The binder covers an exposed β-strand edge of the histidine-specific methyltransferase EgtD from Caulobacteraceae, along with the largely hydrophobic sheet surface beside it. Structures and changes in binding are all computed, and none has been checked by measurement.

Target sequence: MQFLHGAAVFLGAGAHLLVGVDGTRDKARLLPAYDDSRGVTAAFNRNLLVRINRELGAEFDPQAFDHQARFDPQRGRVEMHLASRVRQTVRLQGRVFDFESGETIHTENSYKYPVAMFQQLAHSAGWRSQNHWLAEGVDYAVHALVC

Starting minibinder, 73 residues: EIKIKPSADFFVIAFKREDGKIKAVVVVALDKDGNIISEEREYKPVDSISVKVVTSNGKEYEIKIDPFDVTIS

Modelled complex:
């Protein structure tokens, strides 16, 4: 939360923040938001394999992997994965990696902040929580903070 | 009066209240990784601020800030 700390330093004591964050941990509500209907996220995720091939000399076939979004409740995050469509072997810099069908590569994370977790993070950055509002149906929260 | 429609996973409105006015307002929209995708600033004191926010799920919120209260509708 470096942004919150930087804001406290910049504005000084008595400053106010309103922060909107997505606080949902419901898997069914999260996954559609991260798997857009035009496939832009999936194309970005697969392009990571193209860059690894080019920069590290790997032999991935990006078309043999599918984009998946997963929610990790223990870490409170949405994880982006590339799932192998088939059993396959990939060479990377002299090392051989075997993938079973459905085995994934973890490519990216997105963190969600339930109300209590965000309040704790804000406190550690020097802000006091004064109030919060919850958006109906999507668990989006607006927090009012003061330092 | 500041009118901003950020479309972002996160937004921040930073301000101070002083002498019955609102000063040094900064409105920031952030992506999922915390990178700033838009930023608006107003340094002249104002009597009120109205900000309209559209979340990535298409929900719209109006945030009104005056020297004494914050209203979200």
């Amino acid at each position: 939360m470096q942004f919150l700390h930087g804001a406290a330093v910049f504005l000084g004591a008595g400053a106010h923040l309103l922060v909107g964050v997505d606080g949902t941990r419901d898997k069914a509500r999260l996954l559609p938001a991260y798997d857009d209907s035009r496939g832009v996220t999936a194309a970005f995720n697969r392009n990571l394999l193209v860059r690894i091939n080019r920069e590290l000399g790997a032999e991935f076939d990006p078309q043999a992997f599918d984009h998946q979004a997963r929610f990790d409740p223990q870490r409170g995050r949405v994880e982006m994965h590339l799932a192998s469509r088939v059993r396959q072997t990939v060479r990377l810099q002299g090392r051989v990696f075997d993938f079973e069908s459905g085995e994934t590569i973890h490519t990216e994370n997105s963190y969600k902040y339930p109300v209590a977790m965000f309040q704790q993070l804000a406190h550690s950055a020097g802000w006091r929580s004064q109030n919060h509002w919850l958006a109906e149906g999507v668990d989006y929260a607006v927090h009012a903070l003061v330092c | 009066e500041i009118k901003i429609k950020p479309s972002a996973d996160f937004f921040v409105i930073a301000f101070k209240r002083e002498d019955g006015k609102i000063k040094a307002v900064v409105v920031v929209a952030l992506d999922k990784d915390g990178n700033i995708i838009s930023e608006e600033r107003e340094y002249k004191p104002v009597d009120s601020i109205s900000v309209k926010v559209v979340t990535s799920n298409g929900k719209e919120y109006e945030i009104k800030i005056d020297p004494f209260d914050v209203t979200i509708s």

The binder's first strand pairs with the target through backbone hydrogen bonds from Phe11, Ile13 and Phe15 to target Gly20, Leu18 and His16, respectively. Binder Val70 and Ile72 rest on target Trp133. Each trial is compared with the baseline, the best design up to that point.

## Trial 1: binder positions 22 and 72

With p.Ile22Val/p.Ile72Val, computed binding is essentially unchanged, so the baseline stays. Binder residue 22 makes no lasting target contact in either form. The shorter Val72 keeps target Trp133 but loses Val142, and the pose shifts.

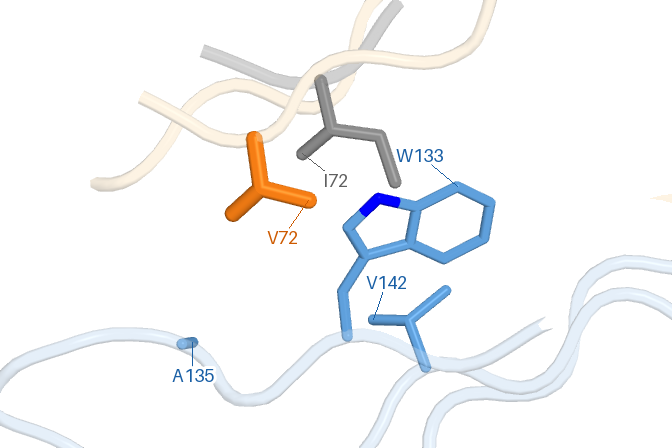
The p.Ile72Val substitution near target Trp133, Ala135 and Val142, with the old side chain gray, the new one orange and target residues blue. The close-ups each come from a single predicted structure, whose polar contacts are dashed; the discussion ignores those that don't recur across predictions.

## Trial 2: binder position 15

The p.Phe15Tyr variant is about as good a predicted binder and is not kept. Tyrosine preserves the backbone bond and packing with target His16 and also reaches Leu18, without evident benefit.

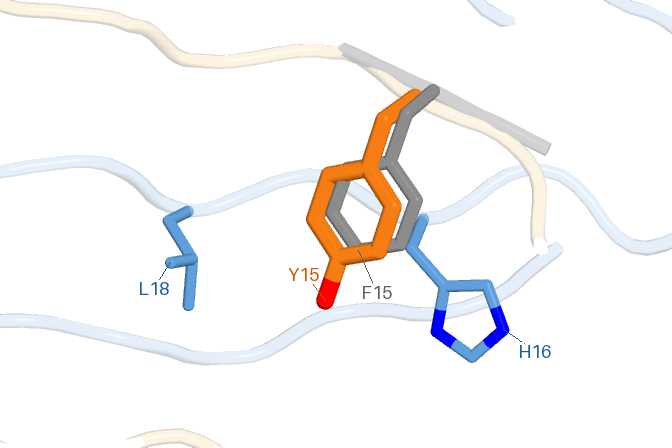
The p.Phe15Tyr substitution beside target His16 and Leu18.

## Trial 3: binder position 24

Computed binding holds level with p.Ala24Ser, leaving the baseline in place. This loop alanine only grazes target Leu11, so little is lost when serine makes no regular contact.

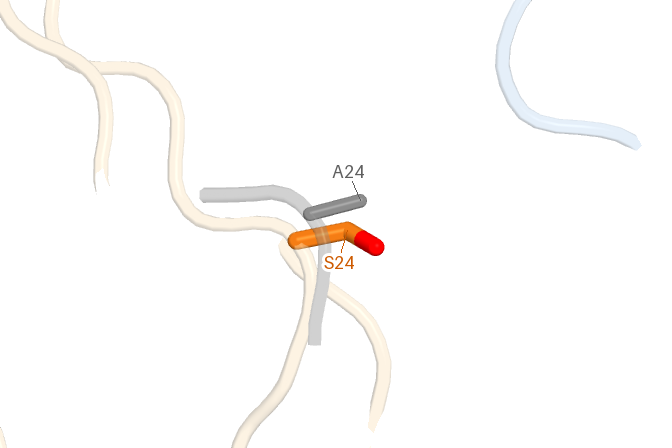
The p.Ala24Ser substitution, with no target residue close enough to draw.

## Trial 4: binder position 33

The p.Asp33Phe substitution is predicted to boost binding and enters the baseline. The loop aspartate has no persistent target contact, whereas phenylalanine packs against target Tyr34, Phe44, Met80 and Glu108. The pose shifts, and binder Lys32 now reaches target Tyr34 and Thr41. The ring probably helps by covering a mostly nonpolar patch, and removing a negative charge near Glu108 may also contribute.

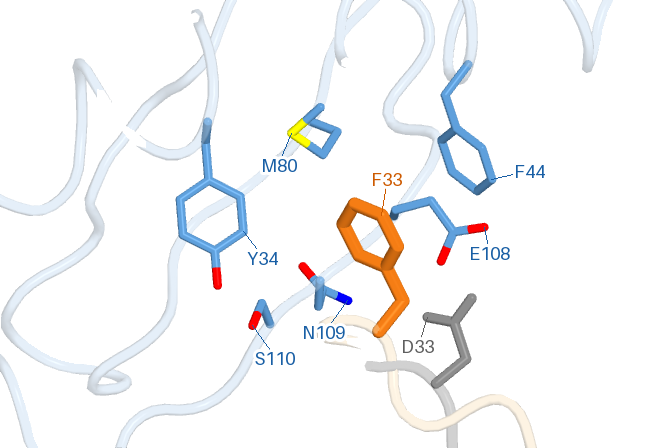
The p.Asp33Phe substitution among target Tyr34, Phe44, Met80 and Glu108.

## Trial 5: binder position 15

On this baseline, p.Phe15Tyr leaves computed binding about the same and is dropped. This time phenylalanine touches both target His16 and Leu18, while tyrosine touches only His16. Across both trials, the Leu18 contact comes and goes with little apparent consequence.

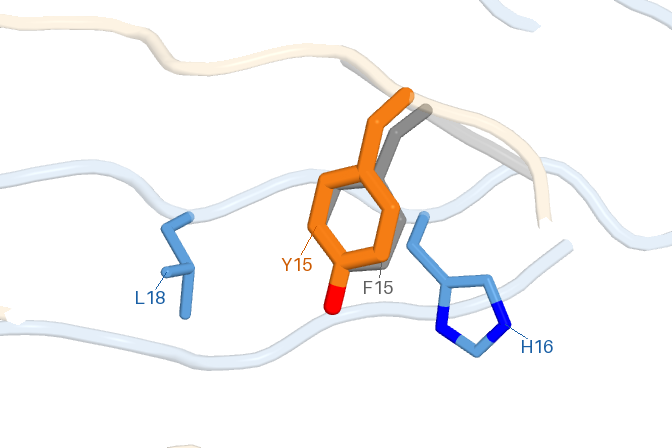
The p.Phe15Tyr substitution with target His16 and Leu18.

## Trial 6: binder positions 9 and 33

The p.Asp9Leu/p.Phe33Arg variant is a poorer predicted binder and is discarded. No reliable binding pose emerges, so its contacts cannot be read. In the baseline, binder Asp9 makes a backbone hydrogen bond to target Tyr140, and Phe33 covers the Tyr34 patch. Placing a charge on that patch is a plausible cost, but either substitution could be responsible.

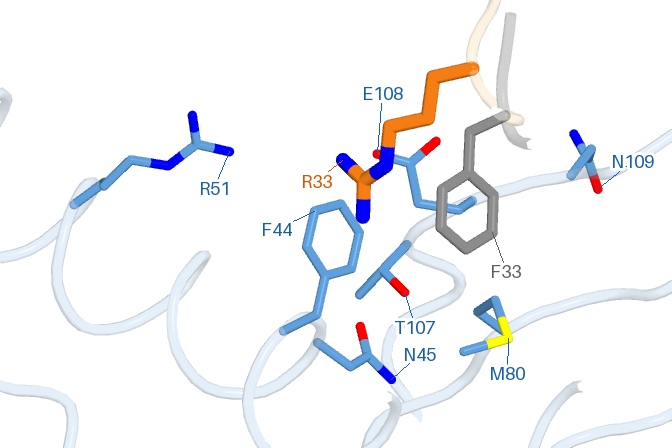
The p.Phe33Arg substitution, laid onto the earlier pose, near target Phe44, Met80 and Glu108.

## Trial 7: binder positions 7 and 35

Computed binding goes up with p.Ser7Ile/p.Asn35Arg, and both are carried forward. Neither original residue engages the target consistently, nor does Ile7. Arg35 reaches from its loop to lie against target Phe44 and form a salt bridge with Glu108. A long, positively charged side chain suits that combination, making it the likelier contributor, though it is not tested alone.

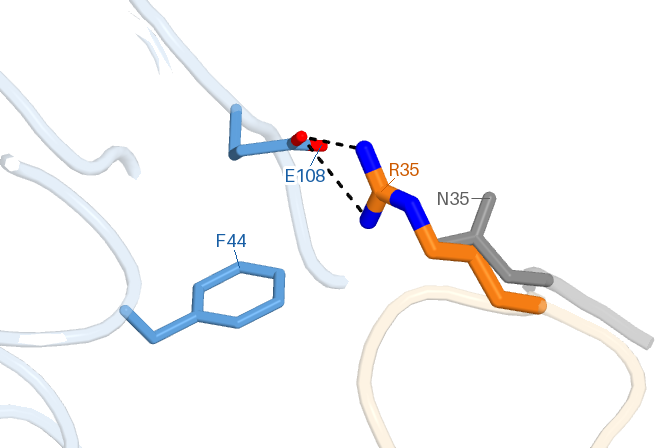
The p.Asn35Arg substitution facing target Phe44 and Glu108.

## Trial 8: binder position 72

By itself, p.Ile72Val makes no appreciable difference to computed binding and is not adopted. Valine gives up target Leu134 and Ala135 but retains Trp133 and Val142, suggesting that the smaller hydrophobic residue is enough.

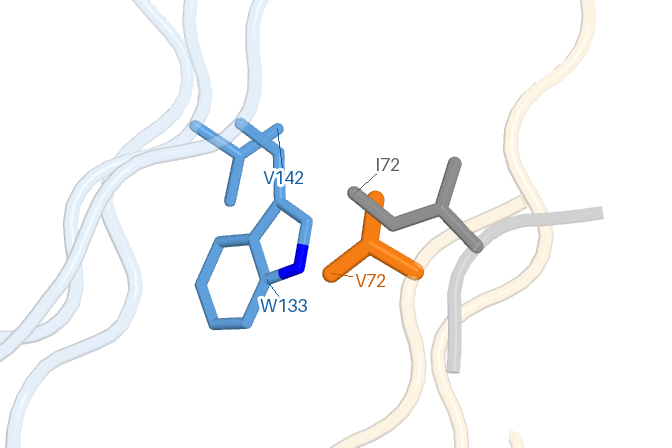
The p.Ile72Val substitution by target Trp133 and Val142, with the old binder laid onto the new pose.

## Trial 9: binder positions 50 and 72

The p.Ser50Ile/p.Ile72Val variant is a comparable predicted binder, so the baseline stands. Binder residue 50 has no regular target partner before or after, and Val72 again keeps target Trp133 and Val142.

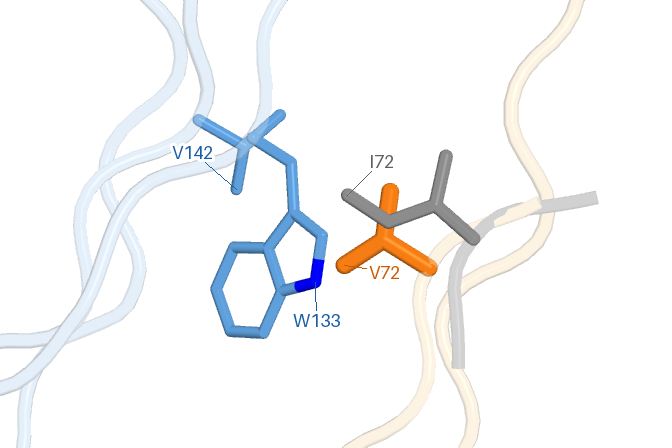
The p.Ile72Val substitution next to target Trp133 and Val142, with the old binder superimposed on the new pose.

## Trial 10: binder positions 10 and 61

Together, p.Phe10Met/p.Tyr61Phe are predicted to boost binding, and both join the baseline. In the first strand, Phe10 packs against target Val21, while methionine only brushes Gly20, Val21 and Tyr140. In the sixth strand, Phe61 keeps the tyrosine's contacts with target Ala135 and Tyr140 and adds Val142. Losing the hydroxyl may suit this nonpolar surface, but the two effects cannot be separated.

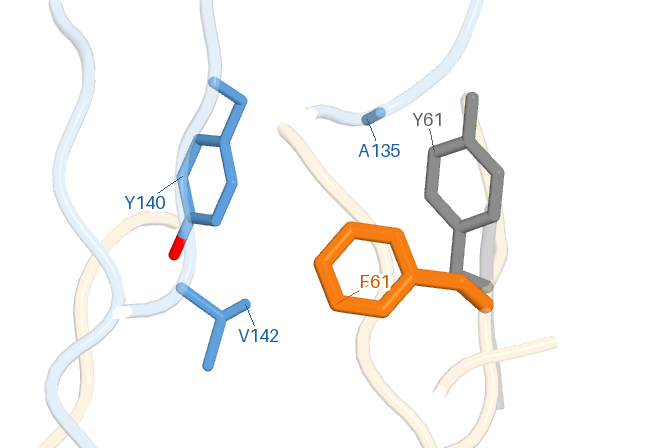
The p.Tyr61Phe substitution by target Ala135, Tyr140 and Val142, with the old binder laid onto the new pose.

## Trial 11: binder position 25

The p.Val25Leu substitution gives a better predicted binder and is retained. Valine has no stable target contact, and leucine only just reaches target Leu11. Elsewhere, binder Val53 gains packing with target Tyr140 and Asp69 a hydrogen bond to Trp133, while binder Ile13 and Lys16 lose contacts. These mixed changes do not clearly explain the gain.

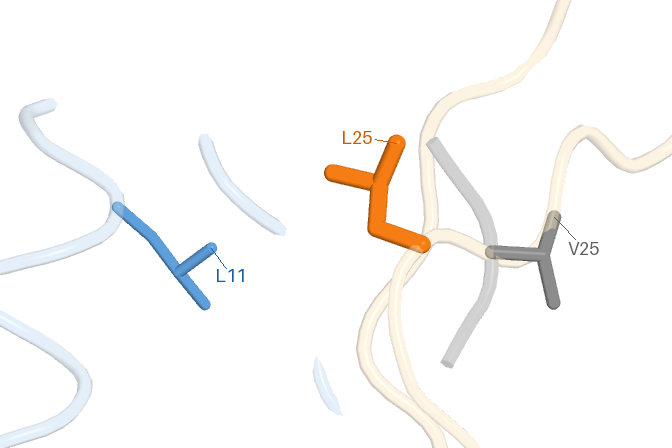
The p.Val25Leu substitution near target Leu11.

## Trial 12: binder position 61

Computed binding goes down with p.Phe61Lys, which is rejected. Phenylalanine here lies against target Ala135 and Val138, whereas lysine finds no lasting partner. Binder Val53 and Ile63 also lose their packing on target Tyr140 and Val142. A flexible, charged side chain seems a poor replacement for a ring in this hydrophobic cluster.

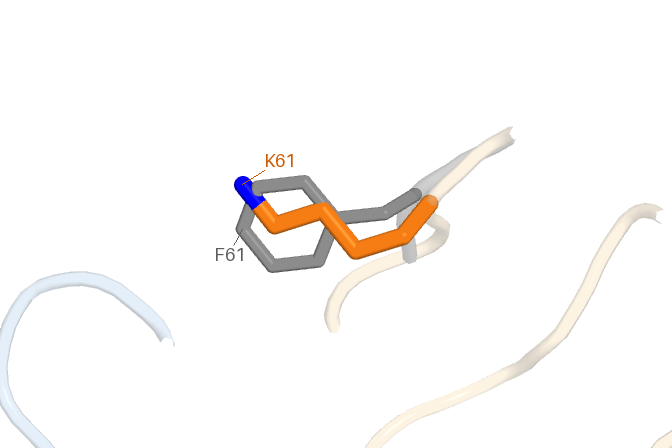
The p.Phe61Lys substitution, with the old binder laid onto the new pose and no target residue close enough to draw.

## Trial 13: binder positions 32 and 72

The p.Lys32Ser/p.Ile72Trp pair is predicted to diminish binding and is set aside. Ser32 keeps the lysine's packing on target Tyr34 and backbone bond to Ser110, and adds a hydrogen bond to Tyr34. Trp72 adds target Val142 to the isoleucine's contacts. Binder Asp9, however, now sits near target Asp22. Repulsion there could contribute, but neither substitution's own contacts explain the decline.

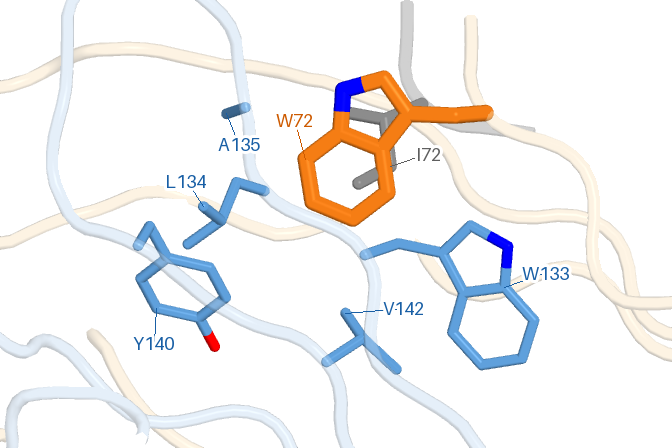
The p.Ile72Trp substitution among target Trp133, Leu134, Ala135, Tyr140 and Val142.

## Trial 14: binder position 12

With p.Val12Ile the design is a poorer predicted binder, so valine stays. Isoleucine keeps target Phe3 and Val19 and adds Leu17, but binder Asp69 loses its bond to target Trp133 and Ile72 its contact with Leu134. Residue 12 lies within the paired strand, where even one more methyl group may disturb the fit.

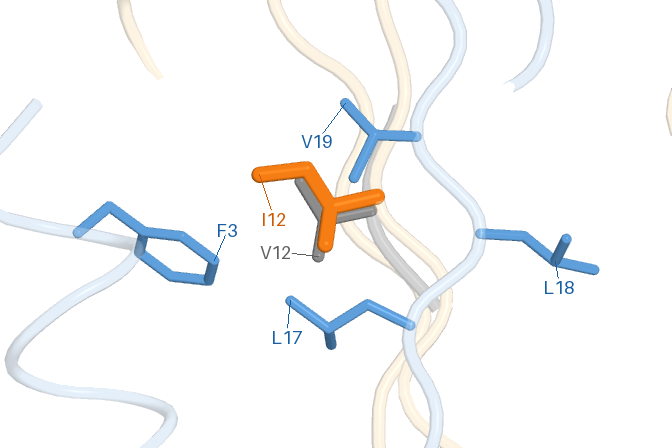
The p.Val12Ile substitution against target Phe3, Leu17 and Val19.

## Trial 15: binder positions 15 and 33

Computed binding goes down sharply with p.Phe15Leu/p.Phe33His, and neither is kept. Leu15 preserves the contacts with target His16 and Leu18. His33 still touches target Phe44 and Glu108, now with a hydrogen bond to the latter, but loses Tyr34, Met80 and Ser110. The salt bridge from binder Arg35 also disappears. The smaller, more polar ring is the likelier cause, although Leu15 cannot be excluded.

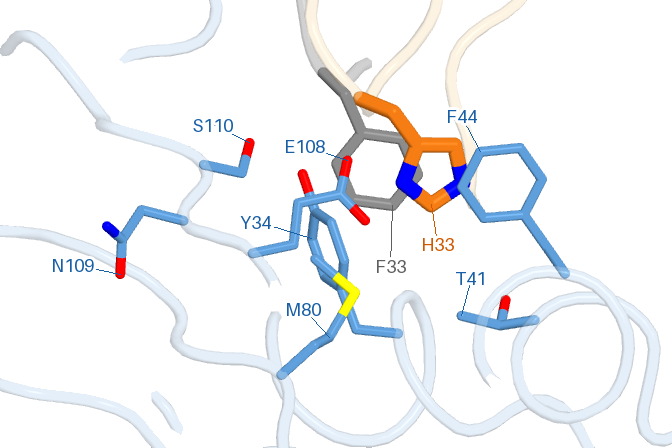
The p.Phe33His substitution near target Tyr34, Phe44, Met80, Glu108 and Ser110.

## Trial 16: binder positions 1 and 6

The p.Glu1Gln/p.Pro6Ile variant is a better predicted binder and becomes the baseline. Neither position has a sustained target contact before or after, and gains elsewhere come with losses, so the contacts offer no explanation. Replacing proline might steady the first strand, since isoleucine favors β structure, but that is conjecture.

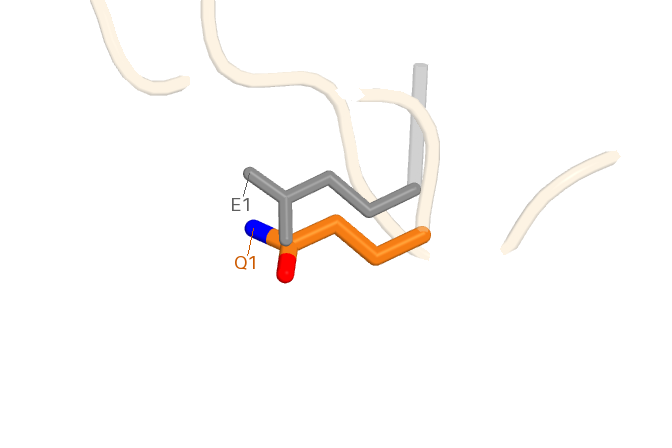
The p.Glu1Gln substitution, with the old binder laid onto the new pose and no target residue close enough to draw.

## Trial 17: binder position 72

Computed binding hardly moves with p.Ile72Val, and isoleucine remains. Both side chains pack against target Trp133 and Val142.

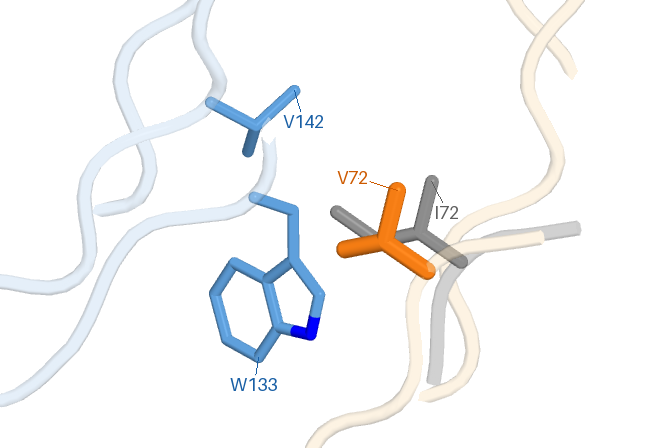
The p.Ile72Val substitution alongside target Trp133 and Val142.

## Trial 18: binder position 33

The p.Phe33Tyr substitution is predicted to leave binding much as it is and is not taken up. Tyrosine covers the same target residues: Tyr34, Met80, Glu108 and Ser110. The site appears to tolerate a hydroxyl when the six-membered ring is preserved.

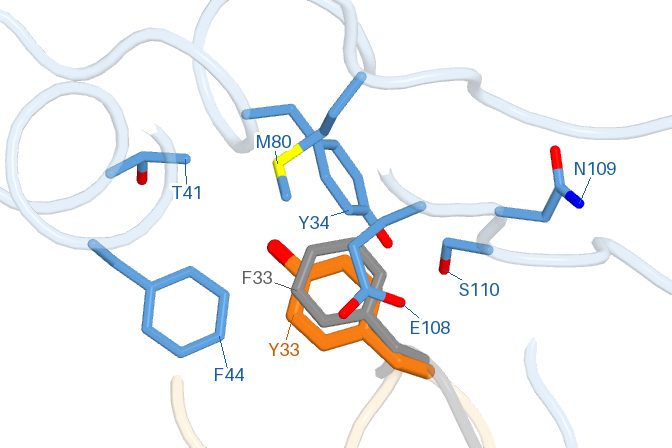
The p.Phe33Tyr substitution among target Tyr34, Met80, Glu108 and Ser110.

## Trial 19: binder position 17

With p.Arg17Ile, computed binding stays about even, so the baseline is unchanged. Isoleucine packs against target His16, which arginine only skims, while binder Phe15 loses its contact with target Leu18.

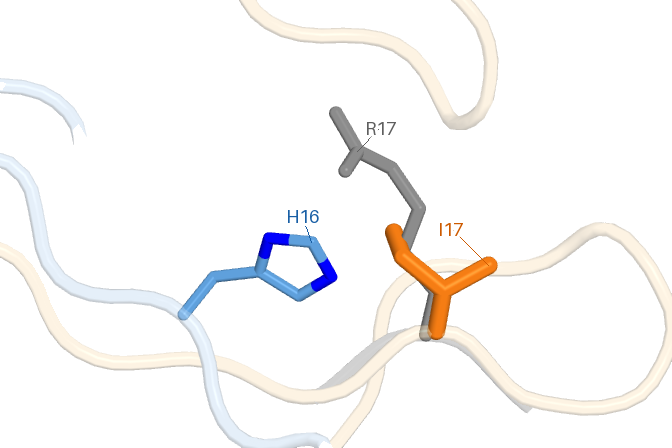
The p.Arg17Ile substitution beside target His16.

## What the target wants

The best design comes from trial 16 and carries p.Glu1Gln/p.Pro6Ile/p.Ser7Ile/p.Phe10Met/p.Val25Leu/p.Asp33Phe/p.Asn35Arg/p.Tyr61Phe. It is a far better predicted binder than the start, with a confidently modelled interface.

Final sequence: QIKIKIIADMFVIAFKREDGKIKALVVVALDKFGRIISEEREYKPVDSISVKVVTSNGKEFEIKIDPFDVTIS

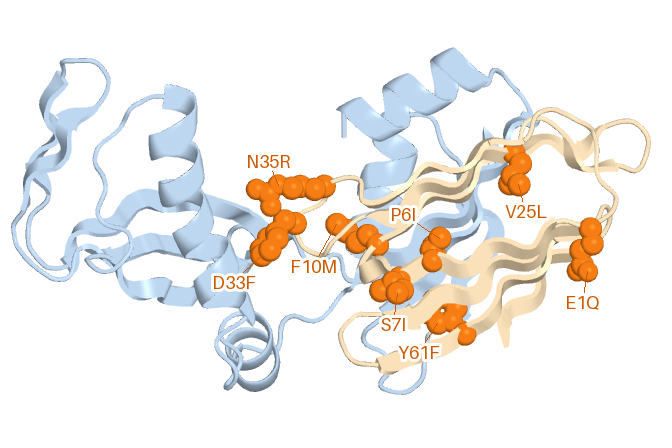
The final complex, with the target pale blue, the binder pale orange and side chains that differ from the start as orange spheres.

The predictions favor a binder strand that pairs with target His16, Leu18 and Gly20 through binder positions 15, 13 and 11, with a compact valine at 12 facing target Phe3 and Val19. They favor phenylalanine or tyrosine at binder position 33, over target Tyr34 and Met80, and probably arginine at 35 to meet target Glu108. Across the sheet, they favor a hydrophobic ring at binder position 61, near target Tyr140 and Val142, and either isoleucine or valine at 72, against target Trp133.

They disfavor enlarging binder residue 12 to isoleucine and putting lysine at 61. Arginine or histidine at 33, and serine at 32 combined with tryptophan at 72, also look best avoided, though that evidence comes only from double substitutions.